Mutating a nanobody against a Halosolutus Lrp/AsnC family regulator

The target was an Lrp/AsnC family transcriptional regulator from Halosolutus, possibly a single domain of it: MGDSDTIDRELLLAVLDESQPATVPDLAASLDAHPMTVERHCERLQRSGEIRQCTGGAYTLSEGVRTDRTAAD

The starting binder was a nanobody (VHH): QVKLEESGGGLVQAGGSLRLSCAASGRTSSISQMGWFRQTPGKERELVAAILIRSGFTHYADSVKGRFTISRDNAKSTVYLQMNSLKPEDTAVYYCAAKDFDSSVTYWGPGTQVTVSS

Computed backbone of the complex, before any changes:
């Protein structure tokens, strides 16, 4: 299936754009998603270069890879 | 195990409005997130709007913010996309998507065409 088209990926990237840096627990709460699922997606997105991990284990968007973003109102 | 059915697409003049509906049926109790994506030929699907089912928190693409509103029916696993001030660049096939909290599986609807004429 098209893993790059999942709602999880797009929401995770959008939440990071709004609130980075964010830890797995922060993201899980924001996404209403299981922490293990969020961690797996973060590892995948880090491997693909879309996010990176900062000191302290929080994640941020990688620069120059993807800039599509949304803002909740 | 979950089926999604979109409705409400069609042809509309620029500046007009449409309301899309997405009904989820089947094993919906673990659906935690729903949203709308759109796709034009030759491009990847892009997120338009998403909603967290339990909290009602919403998120929008910059290109539609202020014009589109995602909402849910409290009684059902149904979400809506109210699209106002439509522009020709909103022309696309709109897909409903739903995410299962437990399995991480994403379900997709068959899509509904929205065409905005100038």
């Amino acid at each position: 299936m098209g893993d790059s088209d999942t709602i999880d990926r797009e929401l995770l990237l959008a939440v990071l754009d709004e609130s980075q840096p964010a830890t797995v627990p922060d993201l899980a709460a924001s996404l209403d998603a299981h922490p293990m699922t969020v961690e797996r997606h973060c590892e995948r997105l880090q491997r693909s270069g879309e996010i990176r991990q900062c000191t302290g284990g929080a994640y941020t968007l990688s620069e120059g890879v993807r800039t599509d973003r949304t803002a909740a109102d | 195990q979950v089926k999604l059915e979109e409705s409400g697409g069609g042809l509309v003049q620029a500046g007009g409005s449409l309301r899309l509906s997405c009904a989820a049926s089947g094993r919906t109790s673990s659906i935690s997130q729903m949203g709308w994506f759109r796709q034009t030929p030759g491009k990847e699907r892009e997120l338009v709007a998403a909603i967290l089912i339990r909290s009602g928190f919403t998120h929008y693409a910059d290109s539609v913010k202020g014009r589109f509103t995602i909402s849910r029916d409290n009684a059902k696993s149904t979400v809506y996309l109210q699209m106002n001030s439509l522009k020709p660049e909103d022309t696309a096939v709109y897909y409903c998507a739903a995410k299962d909290f437990d399995s991480s599986v994403t379900y997709w609807g068959p899509g509904t065409q929205v065409t905005v004429s100038s």

The site lay mainly along the target's helical stretch from D3 to E18, where acidic residues such as D8 and E10 sit among the hydrophobic I7, L11, A14 and V15. It also took in helical S30, L31 and T37 and the loop from D32 to H34. Numbering is sequential along each chain and follows no antibody scheme.

All structures and effects on binding here were computed, and none was measured. Each mutant was made from the best design so far, the incumbent, and compared with it. The first incumbent was the starting nanobody, which could not be placed reliably on the target.

M34L in CDR1 with S104A in CDR3 left the modelled interaction about as strong as before. The binder's L34 found no consistent partner, and A104 only grazed target S4 and T37. Neither mutation was kept.

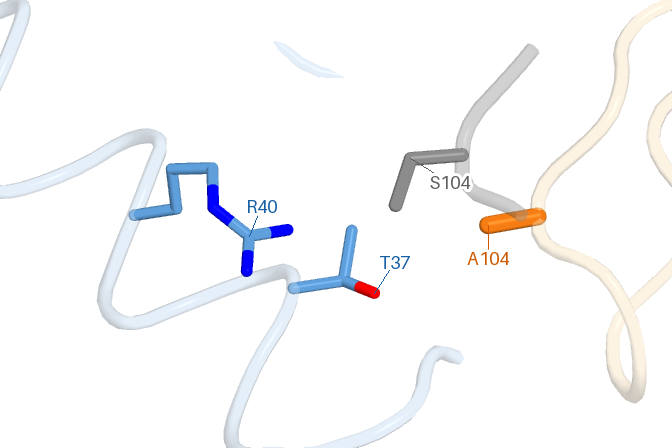
S104A near target T37 and R40, with the old side chain in gray, the new one in orange and target residues in blue. Throughout, dashed lines are the polar contacts of just the one model drawn; the text goes by what most predictions agree on, which may be fewer bonds.

F101I in CDR3 made no real difference to the prediction. With either the aromatic ring or the branched aliphatic side chain, the nanobody's placement was uncertain, so there were no contacts to interpret. F101 stayed.

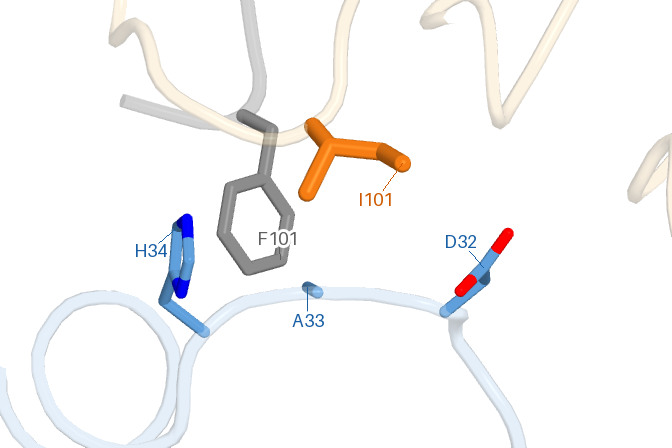
F101I with target D32, A33 and H34.

S103G, also in CDR3, came out ahead in the prediction and became the incumbent. The nanobody now had a defined position on the target, although G103 itself only brushed target T37. So light a contact hardly explains the gain. Glycine may have let the loop bend more freely or approach more closely.

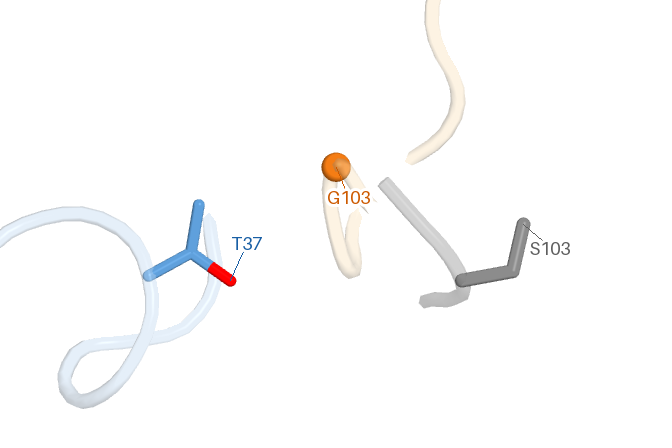
S103G beside target T37, with the old binder laid onto the new pose.

L52K in CDR2 with K99R in CDR3 was predicted to destabilize the complex severely. In the incumbent, L52 rested against target L11 and L31, while K99 lay along target I7 and D8, formed a salt bridge with D8 and hydrogen bonded to the backbone of S4. The mutant had no reliable placement. A charge pushed against leucines is the likelier culprit, but the bulkier arginine could have contributed.

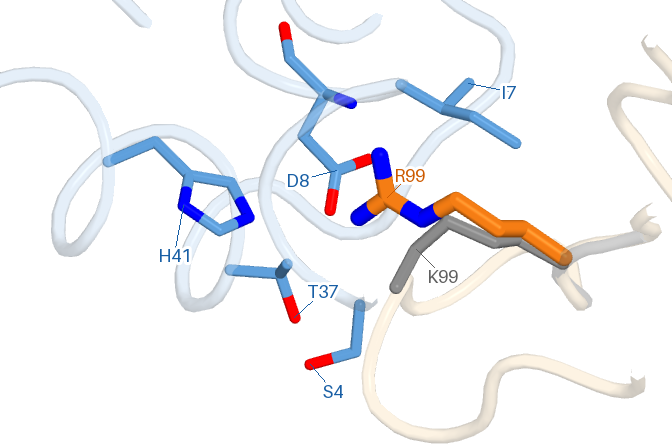
K99R with target S4, I7, D8, T37 and H41, the mutant laid onto the earlier design's pose.

With L52F alone, the modelled interaction became much weaker. The defined binding arrangement disappeared even though the side chain remained hydrophobic. That suggests the space beside target L11 and L31 could not accommodate a rigid aromatic ring.

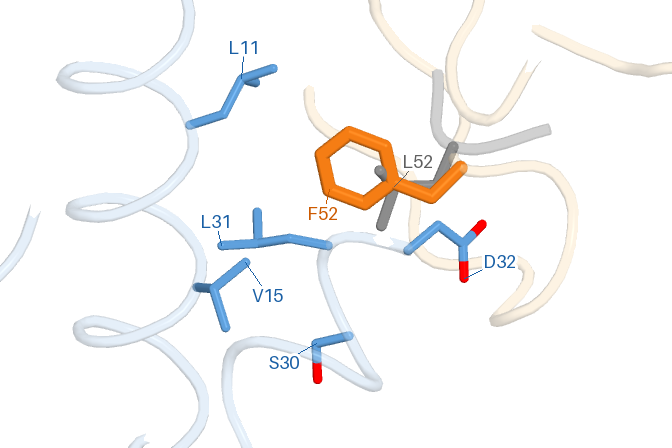
L52F among target L11, V15, S30, L31 and D32.

F101L came out behind in the prediction. The incumbent's F101 lay across the target loop at D32, A33 and H34, and its backbone hydrogen bonded to that of H34. With leucine, the nanobody could no longer be positioned with confidence. A flat ring probably covered this loop better than a branched side chain could.

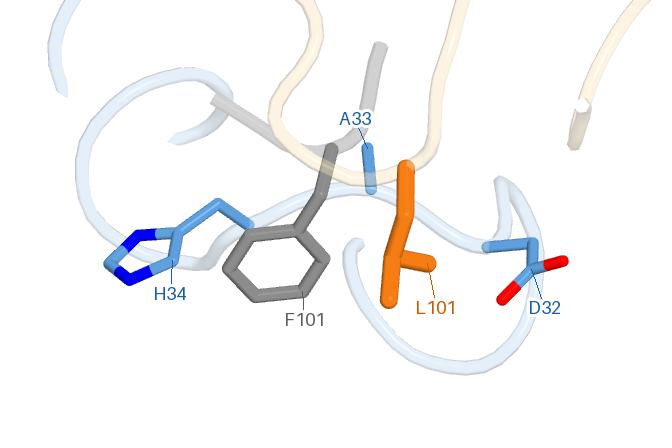
F101L beside target D32, A33 and H34.

Combining Q33F in CDR1 with F57L in CDR2 weakened the modelled interaction. The binder's F33 still touched target L11 but could not make glutamine's hydrogen bond to the L31 backbone. F57 had spanned target L11, A14, V15 and E18, whereas L57 reached only E18.

The nanobody also shifted. Its K99 gained a hydrogen bond to target S4, and F101 met target D8 and L11. Meanwhile its S32 lost a hydrogen bond to the target's D32 backbone, and its L47 and A50 came away from target E10 and L11, respectively. Either the missing polar group or the reduced coverage of the helix could have been responsible.

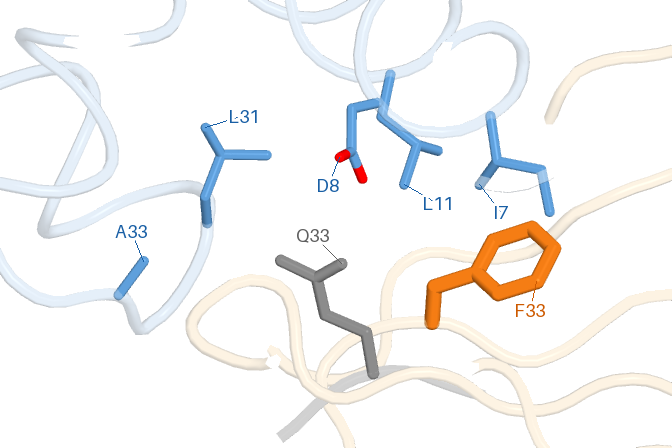
Q33F with target I7, D8, L11, L31 and A33.

The CDR3 pair K99G and F101T was predicted to destabilize the complex. It removed both the lysine that paired with target D8 and the ring that covered the target loop, and no dependable arrangement remained. The costs of the two mutations could not be separated.

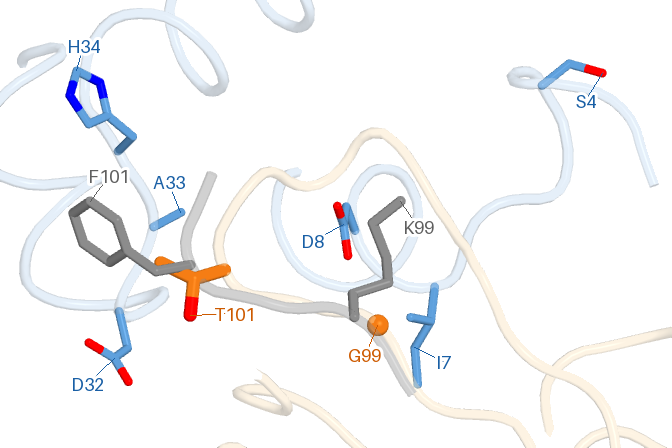
F101T and K99G with target S4, I7, D8, D32, A33 and H34.

L52W with K99L fell far behind in the prediction, and the nanobody's position became uncertain. Tryptophan presumably crowded target L11 and L31, as phenylalanine seemed to. Leucine at 99 also offered no charge for target D8 and no side-chain hydrogen bond for S4, which may have added to the loss.

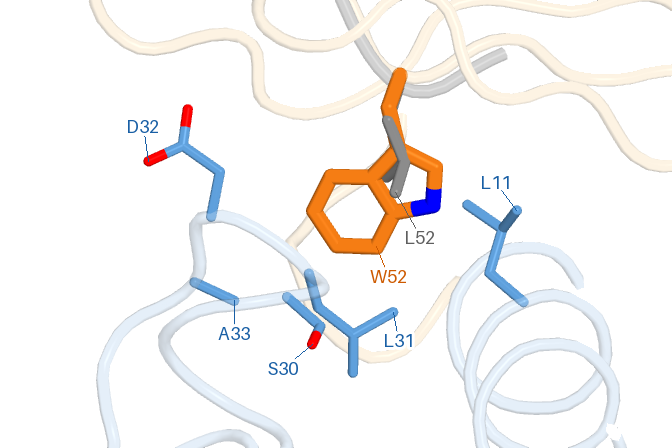
L52W with target L11, S30, L31, D32 and A33, the mutant laid onto the earlier design's pose.

S55T in CDR2 gave a weaker modelled interaction. Neither serine nor threonine made a persistent contact with the target, so the contacts do not explain this result. The S103G design remained the incumbent.

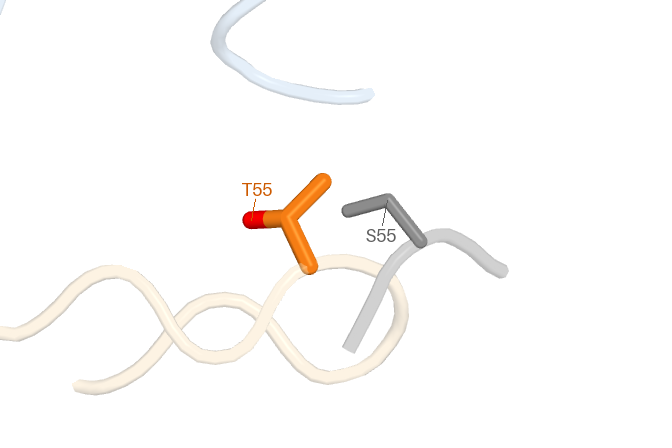
S55T, with no target residue close enough to be drawn.

L52V made the modelled interaction much stronger and joined S103G in the incumbent. Valine touched the same target residues as leucine, L11 and L31, so the gain probably came from fit. One carbon smaller and branched nearer the backbone, it may have kept the hydrophobic contact while letting the surrounding surfaces settle together.

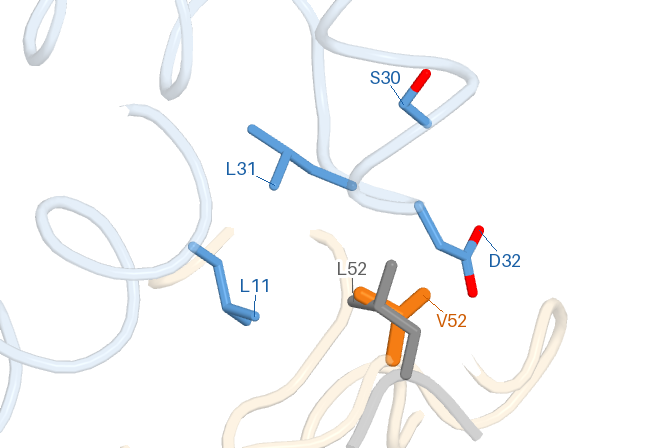
L52V with target L11, S30, L31 and D32.

K99H with F101N came out about level with the new incumbent in the prediction. H99 stayed against target I7 and D8 but gave up the salt bridge and the hydrogen bond to S4. N101 hydrogen bonded to the target's D32 backbone, touched H34 and bonded to it through its own backbone.

The nanobody shifted too. Its Q33 traded target I7 for D8, its F37 traded target T6 for E10, its A97 picked up target I7, and its R45 lost its packing against target D3. The new contacts apparently offset the losses, so K99 and F101 were not the only workable pair. The incumbent was retained.

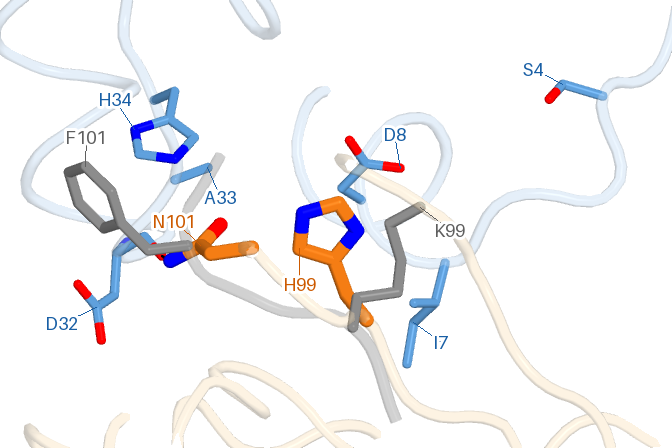
F101N and K99H with target S4, I7, D8, D32, A33 and H34.

Q33N was predicted to destabilize the complex. The binder's Q33 had touched target I7 and L11 and hydrogen bonded to the L31 backbone. Asparagine kept only the L11 contact, and the binder's K99 also lost its packing against target D8. The same amide on a shorter side chain probably lacked the reach.

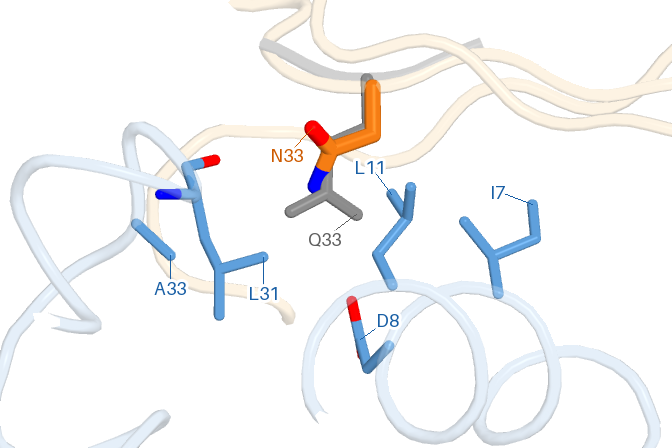
Q33N with target I7, D8, L11, L31 and A33.

F101L together with G103D left the modelled interaction far weaker. L101 retained only target D32, losing A33 and H34 along with the backbone hydrogen bond. D103 rested on target T37 but brought its negative charge close to target D8. Repulsion plausibly compounded the poorer fit of leucine, although G103D was not tried alone.

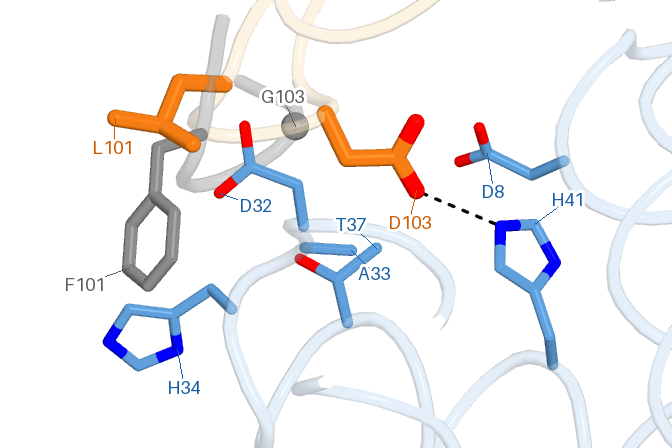
F101L and G103D with target D8, D32, A33, H34, T37 and H41.

The CDR2 mutant R54W came out behind in the prediction. Both side chains lay against target D32, so the contacts alone offer little explanation. A flexible, positively charged arginine is probably a better neighbour for that carboxylate than a bulky, neutral indole.

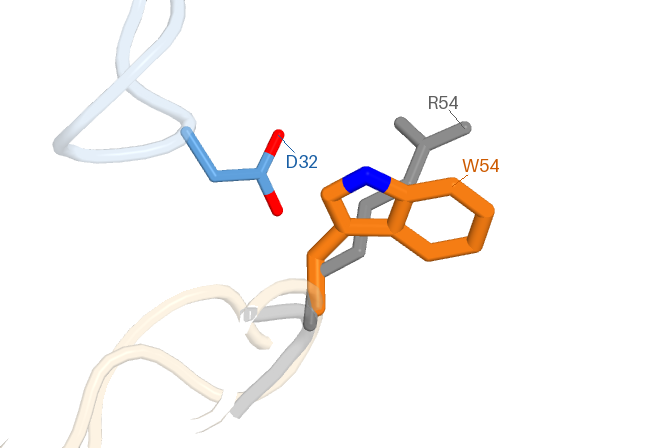
R54W beside target D32.

With S55R, the predicted stability of the complex was essentially unchanged. In this incumbent S55 just skimmed target S30, while arginine reached the backbone of target A29 and formed a hydrogen bond. Elsewhere, the binder's R45 lost its packing and salt bridge with target D3, perhaps cancelling any benefit. Serine was kept.

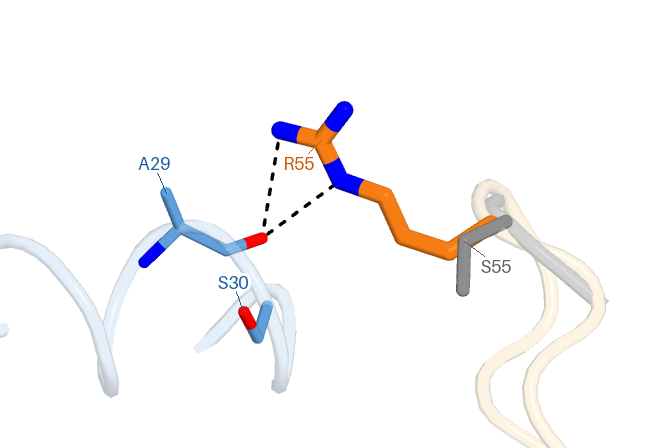
S55R near target A29 and S30.

V52T weakened the modelled interaction. Threonine stayed against target L31 but lost L11. It has nearly the shape of valine, with a hydroxyl replacing a methyl, so this patch appeared to favor a nonpolar side chain as well as a small one.

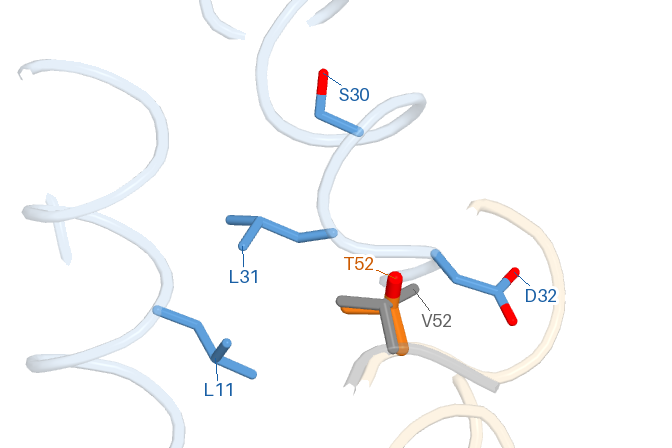
V52T with target L11, S30, L31 and D32.

Q33R in CDR1 with V105T in CDR3 was predicted to stabilize the complex greatly, and both mutations were kept. Glutamine had touched target I7 and L11 and bonded to the L31 backbone. Arginine lay against target D8, L11, L31 and A33, formed a salt bridge with D8 and hydrogen bonded to the D32 backbone, linking the helix to the loop. The binder's K99 gave up its own salt bridge with D8.

Neither valine nor threonine at 105 had a lasting contact with the target. R33 is therefore the more plausible source of the gain, but no mutant isolated it.

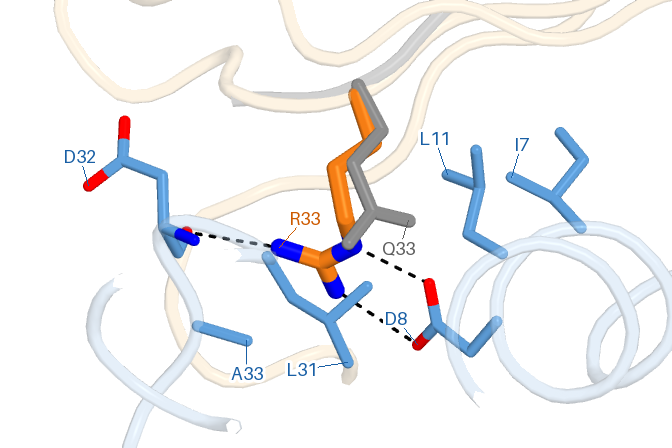
Q33R with target I7, D8, L11, L31, D32 and A33.

The best design overall carried Q33R, L52V, S103G and V105T, and came out far ahead of the start, with a confidently predicted interface: QVKLEESGGGLVQAGGSLRLSCAASGRTSSISRMGWFRQTPGKERELVAAIVIRSGFTHYADSVKGRFTISRDNAKSTVYLQMNSLKPEDTAVYYCAAKDFDGSTTYWGPGTQVTVSS

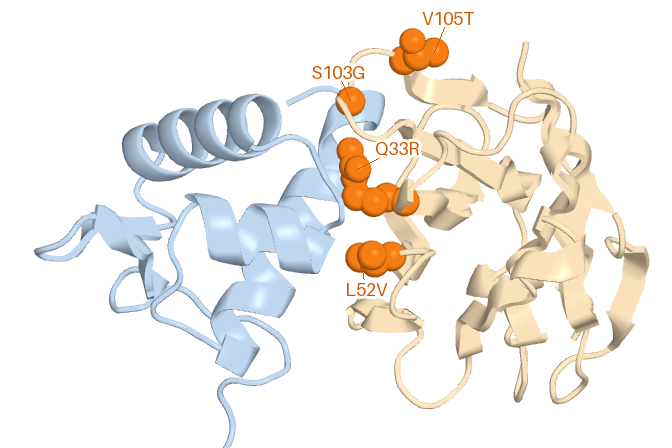
The whole final complex, with the target in pale blue, the binder in pale orange and side chains that differ from the start as orange spheres.

The predictions favor a binder that covers the target's hydrophobic patch with closely fitting side chains and meets the surrounding acids with positive charge. The clearest preference is at binder position 52, where a small, nonpolar valine suits target L11 and L31. Position 33 appears to want length and a hydrogen-bonding tip, with arginine reaching both target D8 and the D32 backbone. Glycine is favored at 103, and arginine at 54, which in the final model formed a salt bridge with target D32. The binder's K99 against target S4, I7 and D8 and its F101 across the target loop serve well, although histidine and asparagine together did about as well.

Around these positions, the favored interface has the binder's A50, F57 and H59 covering the target helix from E10 to E18, and its framework residues F37, R45, L47 and W108 covering D3 to E10. Their value is inferred from contacts, since none was mutated alone. The predictions argue against aromatic or polar residues at 52, a shorter amide at 33, tryptophan at 54, threonine at 55 and leucine at 101, and more tentatively against any negative charge near target D8.